Side-chain replacements in an antibody Fv against a bacterial DNA polymerase beta domain protein

The target is a bacterial protein region annotated as a DNA polymerase beta domain. The site comprises a largely hydrophobic stretch running from a loop into a helix, bordered by charged residues.

Target sequence: MAERKSTNKLSATKAKQDSLETMLQSLKESLPELQARYGVKSLGIFSSYVHGQQKKGSDLDLLVEFNEQAPVTLVGFVRLERELGKVVGRKVDLVERDTLKPVIGKRILEELIPV

Starting Fv: VH: QVQLVQSGAEVKKPGSSVKVSCKASGGNIRDLILSWVRQAPGQGLEWMGWIVLDNGKTNYAQKFQGRVIITADESSNTAYMELNSLKSEDTAVYYCAKIRFDLGSSSYSSDDDFLDIWGQGTMVTVSS VL: DIVLTQTPLSLPVSLGDQASISCRSSQSLVDGNGNTYLHWYLQKPGQSPKLLIYKVSNRYSGVPDRFSGSGSGTDFTLKISRVEAEDLGVYFCSQSLKINGSTFGAGTKLELK

This is the structural model for those sequences.
Amino acid sequence: MAERKSTNKLSATKAKQDSLETMLQSLKESLPELQARYGVKSLGIFSSYVHGQQKKGSDLDLLVEFNEQAPVTLVGFVRLERELGKVVGRKVDLVERDTLKPVIGKRILEELIPV
Amino acid sequence: QVQLVQSGAEVKKPGSSVKVSCKASGGNIRDLILSWVRQAPGQGLEWMGWIVLDNGKTNYAQKFQGRVIITADESSNTAYMELNSLKSEDTAVYYCAKIRFDLGSSSYSSDDDFLDIWGQGTMVTVSS
Amino acid sequence: DIVLTQTPLSLPVSLGDQASISCRSSQSLVDGNGNTYLHWYLQKPGQSPKLLIYKVSNRYSGVPDRFSGSGSGTDFTLKISRVEAEDLGVYFCSQSLKINGSTFGAGTKLELK
Repeated sequence: MAERKSTNKLSATKAKQDSLETMLQSLKESLPELQARYGVKSLGIFSSYVHGQQKKGSDLDLLVEFNEQAPVTLVGFVRLERELGKVVGRKVDLVERDTLKPVIGKRILEELIPV
Repeated sequence: QVQLVQSGAEVKKPGSSVKVSCKASGGNIRDLILSWVRQAPGQGLEWMGWIVLDNGKTNYAQKFQGRVIITADESSNTAYMELNSLKSEDTAVYYCAKIRFDLGSSSYSSDDDFLDIWGQGTMVTVSS
Repeated sequence: DIVLTQTPLSLPVSLGDQASISCRSSQSLVDGNGNTYLHWYLQKPGQSPKLLIYKVSNRYSGVPDRFSGSGSGTDFTLKISRVEAEDLGVYFCSQSLKINGSTFGAGTKLELK
């Protein structure tokens, strides 16, 4: 009984880490094209996936920063979010770094997993 | 063609809140991106925020951050803008407007983000 | 924030005159694909704003050809070749380049002398 519980907990933790690593790899492979098309300076994962607290089907939280000279329109932002969802195979909640309040932004940046 | 019909005029006291509705017809509101824009009497236009109705994502102008809440109810095909802690300078006509870009369209008119359909406006008067 | 400065703020005209309205942006309105996100709206008395011109020079459906838009980068112009009574009202330029929503010029009131 205790051994099964320990094994199931380890299996669930490993599955969460493997899923995150797979999504990170997909994002890294796509990043050069996204940087060229949308002017992406940086992209990172935060929130529940960082802490292994995601539920099955949870949105992936991504933080994006754009190059200062390549602004992105609302339509462009919606398209980037949808395209990132296709890359990782689940809904993406895309957040622009410039919209973060200072206190919350500092906490997000401390936990950010860079792509 | 989509039409946007807003709720009626309201008179409010300072410190209270107002919730303006914007009902879509001729299309599914989930496919829309809506902006809320206000106009004080005799003044210009001021953007307040937008909502992507597919996923409920919002973004608010910094001036209104913490006072404005934009939501939608897909079952009634209606979006809402709530403005809290009203002041006399919040007296204005409040508009909902859609961008031309439509999430449900197969069109490649991909960069059409201008406001092509506007509601009739809702006058909100804040006075004691 | 992108600031749009319209001149003049009031433009008295006679019917049949040519009218010209300027809009200057504090930043370039061109995206990475070369599209320019400057639009013109007309608000007639007692009405909601209505789109006239999108992306600098494109007339929206039903807009008469006496309206034309031009410009590039940061400097834009709306022209009306022969003003008619139905053209009276307030003209706004607007930009939609930034994700944080549109901004608007202060407006130009086209009115009879």

Structures and outcomes are all computed, so every statement about binding is a prediction from a modelled interface, not a measurement. Numbering is sequential along each chain and follows no antibody scheme. Binder residues are marked VH or VL, and unmarked residues belong to the target.

Initially, VH Ile33, Trp50 and Ile99 and VL Ile99 surround target Leu74, while VH Phe101 rests against Val75. At the border, VH Asp54 pairs with Arg82, VH Asp111 with Arg79, and VH Lys57 with Glu81 and Asp93. Each mutant is made from and compared with the reference, the best design up to that point.

Mutant 1. The replacement of VH tryptophan 50 to methionine, in CDR-H2, is a probable impairment to binding. The indole lies against Leu74 in the reference, whereas the mutant cannot be placed on the target with confidence. A broad, rigid ring may provide support that a flexible chain cannot, although no reliable contacts are available to confirm this. The starting design remains the reference.

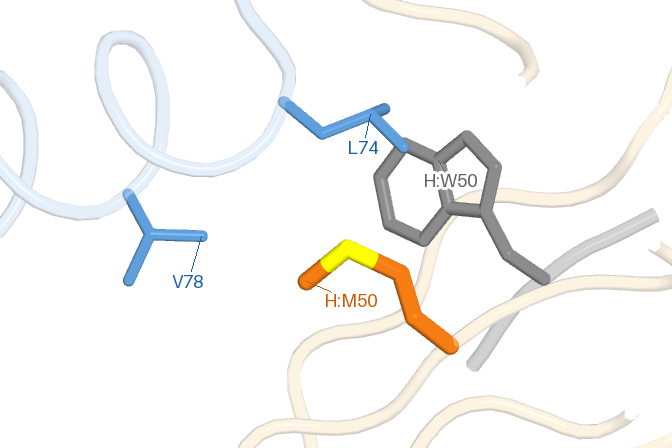
VH tryptophan 50 to methionine near Leu74 and Val78, with the old side chain gray, the new one orange and target residues blue. Only one of the repeated predictions is pictured each time, with dashes for its possible hydrogen bonds; some don't hold up in repeat predictions, and the text doesn't count them.

Mutant 2. The binder is modified by VL glycine 32 to isoleucine, and its predicted affinity rises. The glycine, in CDR-L1, makes no lasting contact with the target, while isoleucine reaches Ala70. The added nonpolar surface plausibly extends the interface at its edge. This mutant becomes the reference.

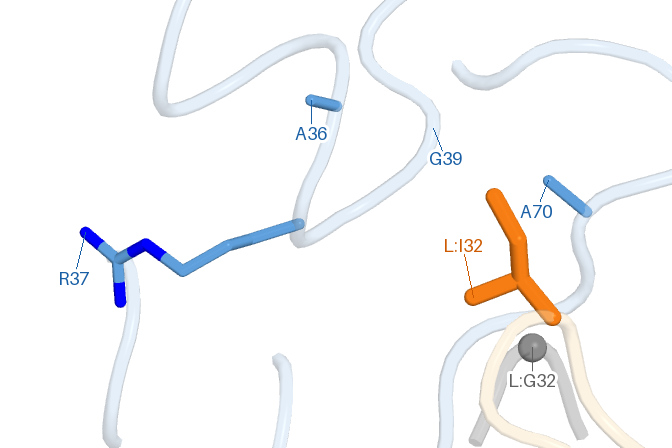
VL glycine 32 to isoleucine, with target Ala36, Arg37, Gly39 and Ala70.

Mutant 3. When VH valine 52 to alanine is introduced in CDR-H2, the modelled complex is weaker. Valine only grazes Val78, and alanine falls short of it. VH Trp50 now meets Val78, while VL Lys98 loses Pro71. The valine may help seat its neighbours despite its light contact, and it is retained.

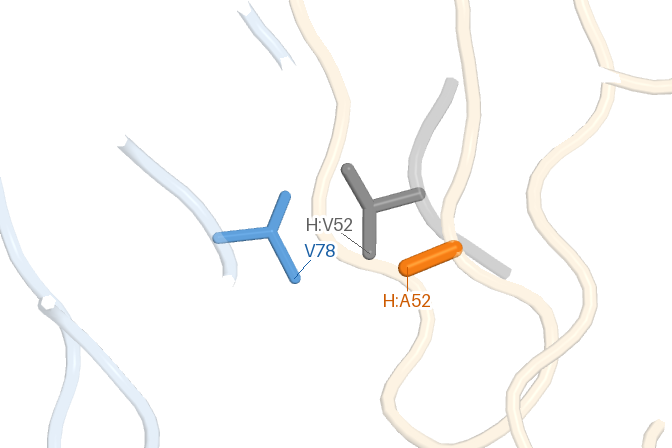
VH valine 52 to alanine, with target Val78.

Mutant 4. For VL tyrosine 37 to tryptophan, the computed verdict is neutral. Either ring lies against Thr73 from CDR-L1, suggesting that tyrosine already covers the useful surface. A new salt bridge from VH Asp31 to Arg82 and packing of VH Asp111 against Arg79 bring no net benefit. The reference stands.

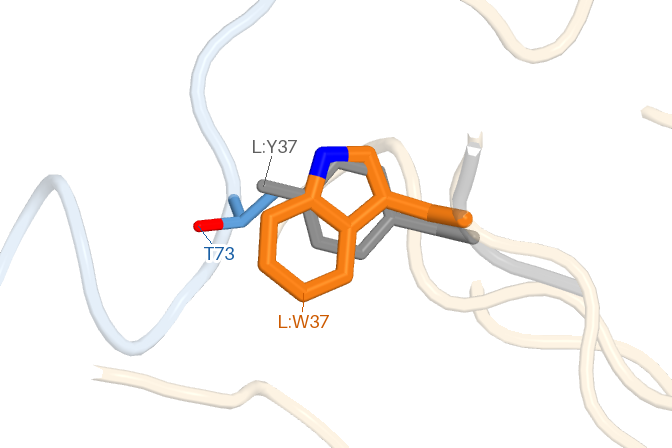
VL tyrosine 37 to tryptophan, with target Thr73.

Mutant 5. With VH aspartate 112 to glutamate, predicted binding holds steady. Both acids merely brush Val75 from CDR-H3. The longer side chain keeps the charge and finds no new partner, so the replacement is not adopted.

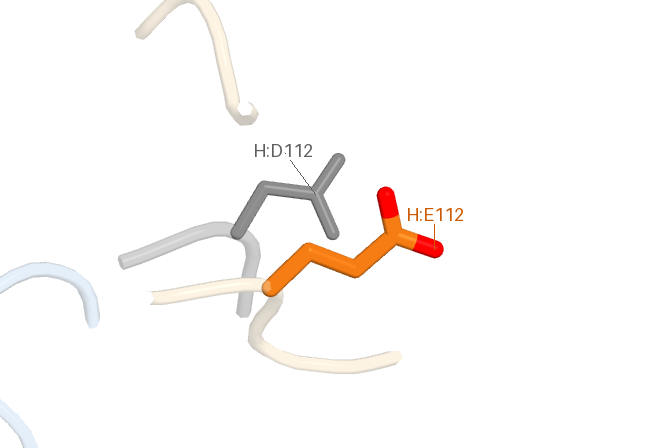
VH aspartate 112 to glutamate, with no target residue near enough to be drawn.

Mutant 6. The variant carrying VL isoleucine 99 to alanine is expected to associate about as readily as the reference. Alanine loses contact with Glu96 but still touches Leu74 and Phe77, and the main-chain hydrogen bond to Val72 survives. Much of this CDR-L3 position's contribution may therefore come from its backbone and the base of its side chain. Isoleucine stays.

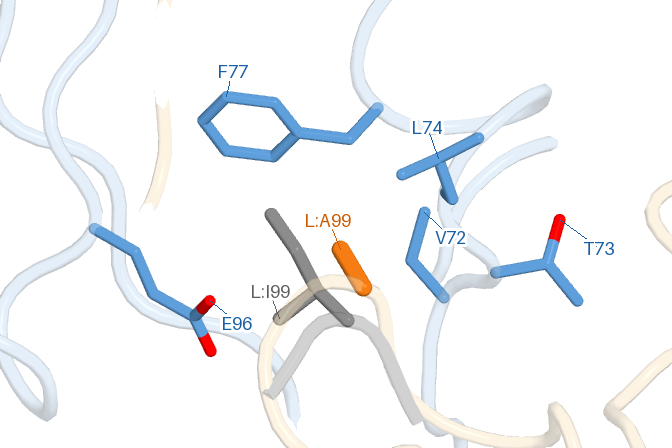
VL isoleucine 99 to alanine, with target Val72, Thr73, Leu74, Phe77 and Glu96.

Mutant 7. The replacement of VH tyrosine 108 to proline probably makes no difference to binding. Tyrosine leans on Arg37, whereas proline has no persistent partner. Nearby in CDR-H3, VH Ser105 and Ser106 gain backbone-mediated hydrogen bonds with Arg79 and Arg37, respectively, which may offset the loss. The reference is unchanged.

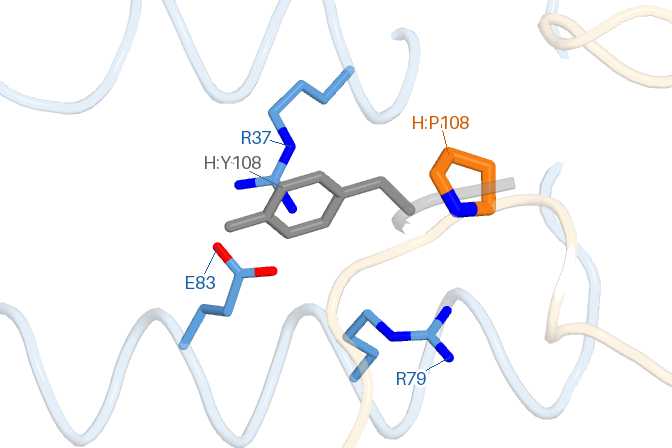
VH tyrosine 108 to proline, with target Arg37, Arg79 and Glu83.

Mutant 8. Through VH isoleucine 99 to tryptophan, the binder's computed affinity rises. Both residues contact Leu74 from the base of CDR-H3. Further along the loop, VH Ser105 gains a backbone-mediated hydrogen bond with Arg82, and VH Tyr108 both packs against and hydrogen-bonds to that arginine. The larger ring may enclose Leu74 more fully, reposition the loop, or both. The replacement is carried forward.

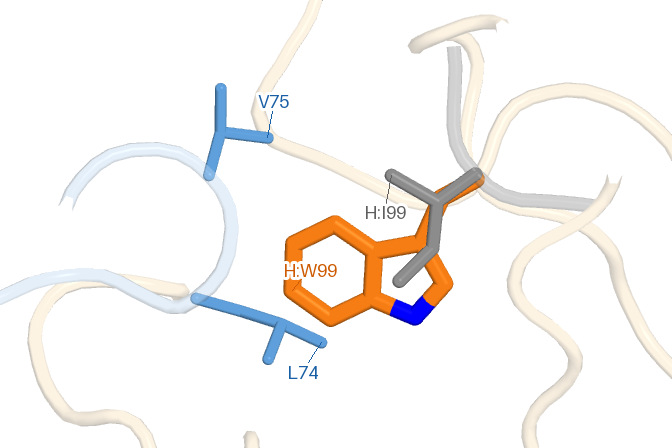
VH isoleucine 99 to tryptophan, with target Leu74 and Val75.

Mutant 9. When VL isoleucine 99 to tyrosine is introduced, the complex is predicted to be tighter. Tyrosine keeps the main-chain bond to Val72 and the contacts with Thr73, Leu74 and Phe77, and it adds packing and a hydrogen bond with Glu96. Packing against Val72 lapses, as does that of VH Lys57 against Phe77. A better fit toward Glu96 may contribute, but this comparison cannot separate shape from hydrogen bonding. The mutant becomes the reference.

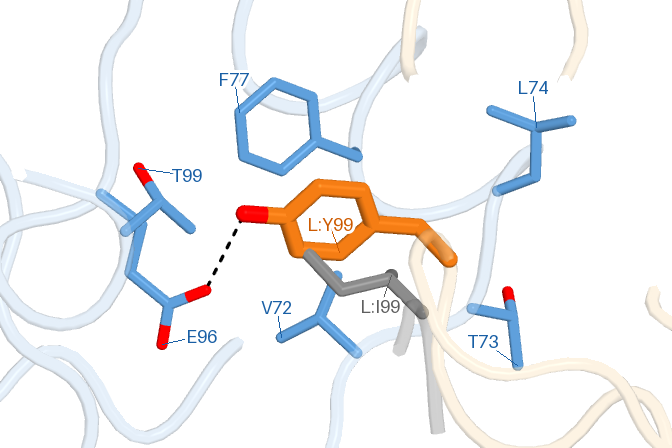
VL isoleucine 99 to tyrosine, with target Val72, Thr73, Leu74, Phe77, Glu96 and Thr99.

Mutant 10. The modelled result for VL lysine 98 to tyrosine is neutral. Both CDR-L3 side chains rest against Pro71, which apparently accepts an aliphatic stem or an aromatic face equally well. Lysine is retained.

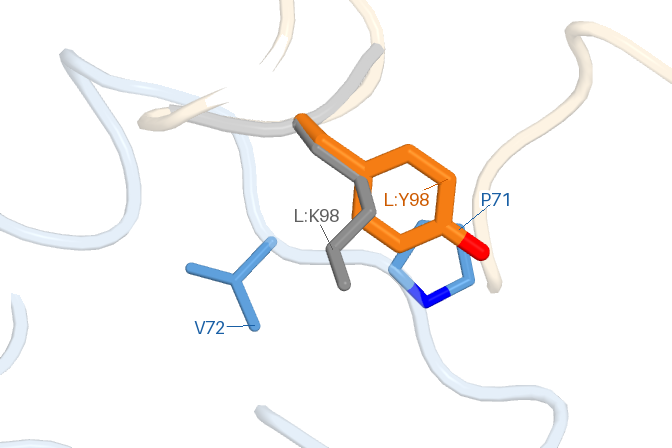
VL lysine 98 to tyrosine, with target Pro71 and Val72.

Mutant 11. After VH leucine 115 to phenylalanine, binding is expected to hold steady. Neither residue maintains contact with the target from this end of CDR-H3. VH Tyr108 gains packing against Val75, and VH Asp113 a hydrogen bond to the Leu74 backbone, but these indirect changes yield no evident advantage. The reference stands.

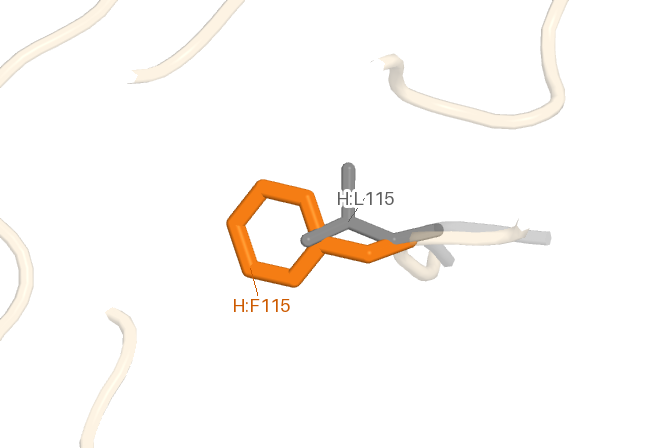
VH leucine 115 to phenylalanine, with no target residue near enough to be drawn.

Mutant 12. The variant with VL tyrosine 99 to leucine is predicted to associate as readily as the reference. Leucine preserves the main-chain bond and packs against Leu74, Phe77 and Glu96, exchanging Thr73 for Val72, while VH Lys57 regains Phe77. The hydrogen bond to Glu96 disappears without clear cost, so side-chain fit seems a likelier source of tyrosine's advantage over isoleucine than its hydroxyl. Tyrosine stays.

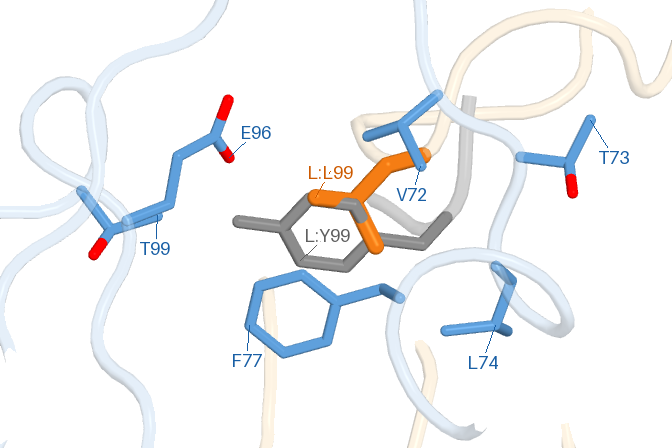
VL tyrosine 99 to leucine, with target Val72, Thr73, Leu74, Phe77, Glu96 and Thr99.

Mutant 13. The replacement of VH serine 105 to threonine probably leaves binding unchanged. Both residues make the same backbone-mediated hydrogen bond with Arg82, an interaction that seems indifferent to an extra methyl group. Serine is retained.

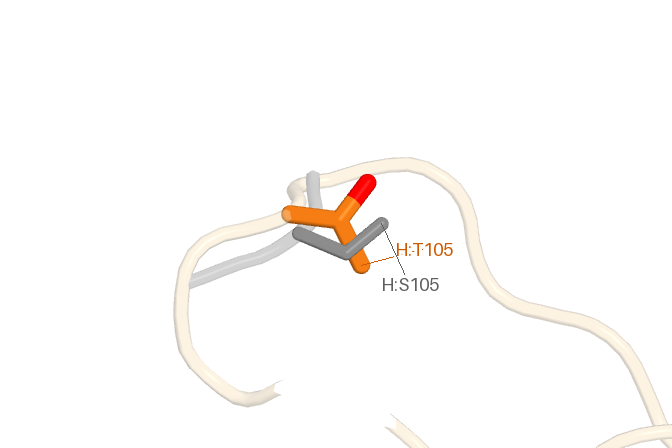
VH serine 105 to threonine, with no target residue near enough to be drawn.

Mutant 14. The binder is modified by VH aspartate 113 to serine, and its predicted affinity falls. This CDR-H3 aspartate hydrogen-bonds to Thr73 and the Val75 backbone, whereas serine only packs against them. A carboxylate suits the start of a helix, where backbone amides lack partners, and serine may be too short to substitute. Hydrogen bonds from VH Asn55 to Glu81 and from VH Leu103 and Ser105 to Arg82 also lapse. New contacts, including a VH Asp31 salt bridge with Arg82, do not compensate, and aspartate stays.

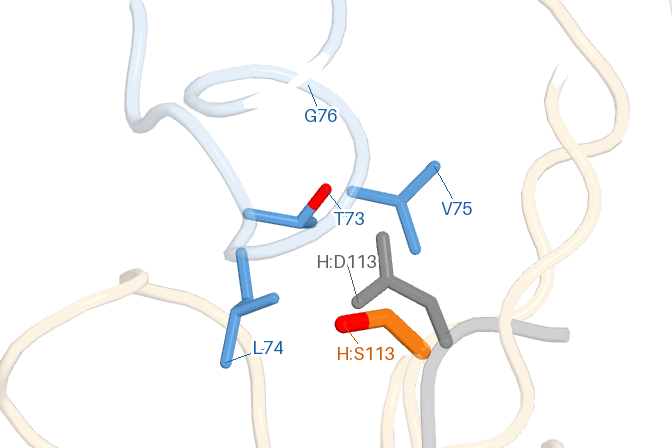
VH aspartate 113 to serine, with target Thr73, Leu74, Val75 and Gly76.

Mutant 15. When VH leucine 103 to asparagine is introduced in CDR-H3, the modelled complex is about as stable as before. Leucine's backbone-mediated hydrogen bond with Arg82 gives way to a glancing contact. VH Asn55 and Ser105 lose their hydrogen bonds, and VH Tyr108 leaves Arg79. VH Lys57 gains packing against Glu81, and VH Arg30 forms a backbone-mediated bond with Arg82, bringing like charges close. This border appears to tolerate alternative arrangements. The reference is unchanged.

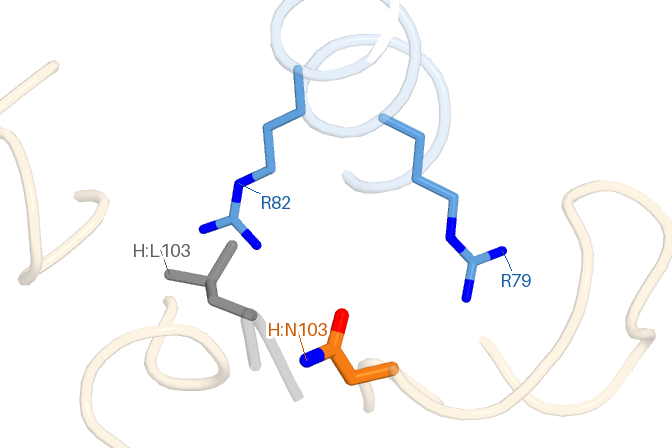
VH leucine 103 to asparagine, with target Arg79 and Arg82 and the old binder superposed on the new pose.

Mutant 16. For VH aspartate 113 to methionine, the computed verdict is a loss. Methionine contacts Thr73, Leu74 and Val75 but lacks aspartate's hydrogen bonds. VH Asn55, Ser105 and Tyr108 lose theirs too, while VH Trp50 and Leu103 gain packing against Val78. Since both serine and methionine fare worse, the carboxylate's polar anchoring probably matters more here than nonpolar surface. Aspartate is retained.

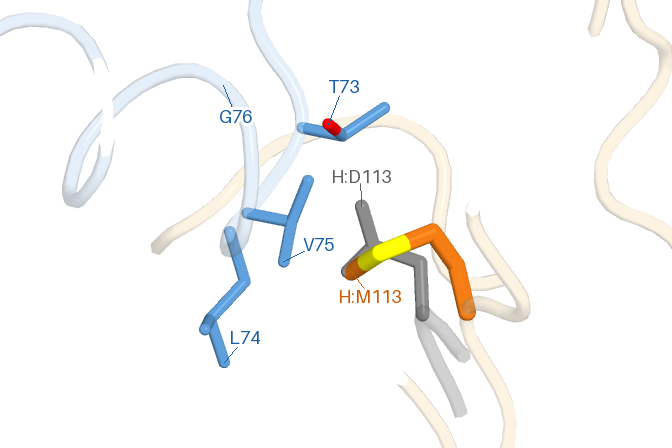
VH aspartate 113 to methionine, with target Thr73, Leu74, Val75 and Gly76.

The best design overall is mutant 9, which combines VL glycine 32 to isoleucine, VH isoleucine 99 to tryptophan and VL isoleucine 99 to tyrosine. It is predicted to bind far better than the starting Fv, with a confidently modelled interface. The Ala70 contact of VL Ile32 is not among its persistent contacts, leaving the basis of that gain uncertain.

Final Fv: VH: QVQLVQSGAEVKKPGSSVKVSCKASGGNIRDLILSWVRQAPGQGLEWMGWIVLDNGKTNYAQKFQGRVIITADESSNTAYMELNSLKSEDTAVYYCAKWRFDLGSSSYSSDDDFLDIWGQGTMVTVSS VL: DIVLTQTPLSLPVSLGDQASISCRSSQSLVDINGNTYLHWYLQKPGQSPKLLIYKVSNRYSGVPDRFSGSGSGTDFTLKISRVEAEDLGVYFCSQSLKYNGSTFGAGTKLELK

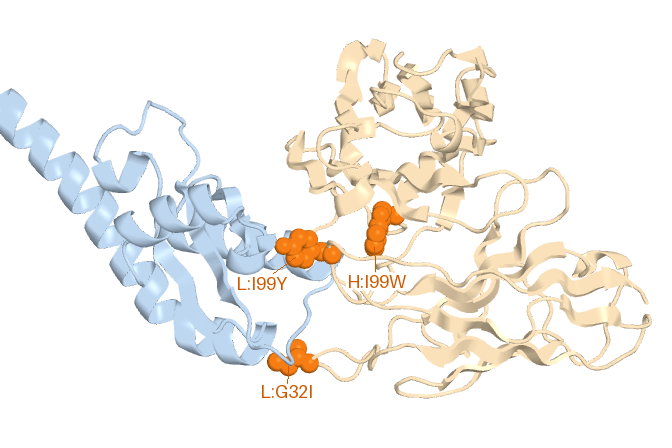
The whole final complex, with the target pale blue, the binder pale orange and side chains that differ from the start as orange spheres.

The predictions favor a binder that encloses target Leu74 with large hydrophobic side chains, particularly tryptophan at VH 50 and VH 99. They also favor aspartate at VH 113 to engage Thr73 and the Val75 backbone, tyrosine or leucine at VL 99 against Leu74, Phe77 and Glu96, and isoleucine over glycine at VL 32. The VL 99 main-chain bond to Val72 and the salt bridges of VH Asp54 and Lys57 persist in the final model, although no mutant isolates their value. Hydrogen bonds around Arg82 appear interchangeable, and extra bulk at VL 37 or VH 115 brings no expected gain. The changes to avoid, on these predictions, are giving up the VH 50 ring, trimming the VH 52 valine and removing the VH 113 carboxylate.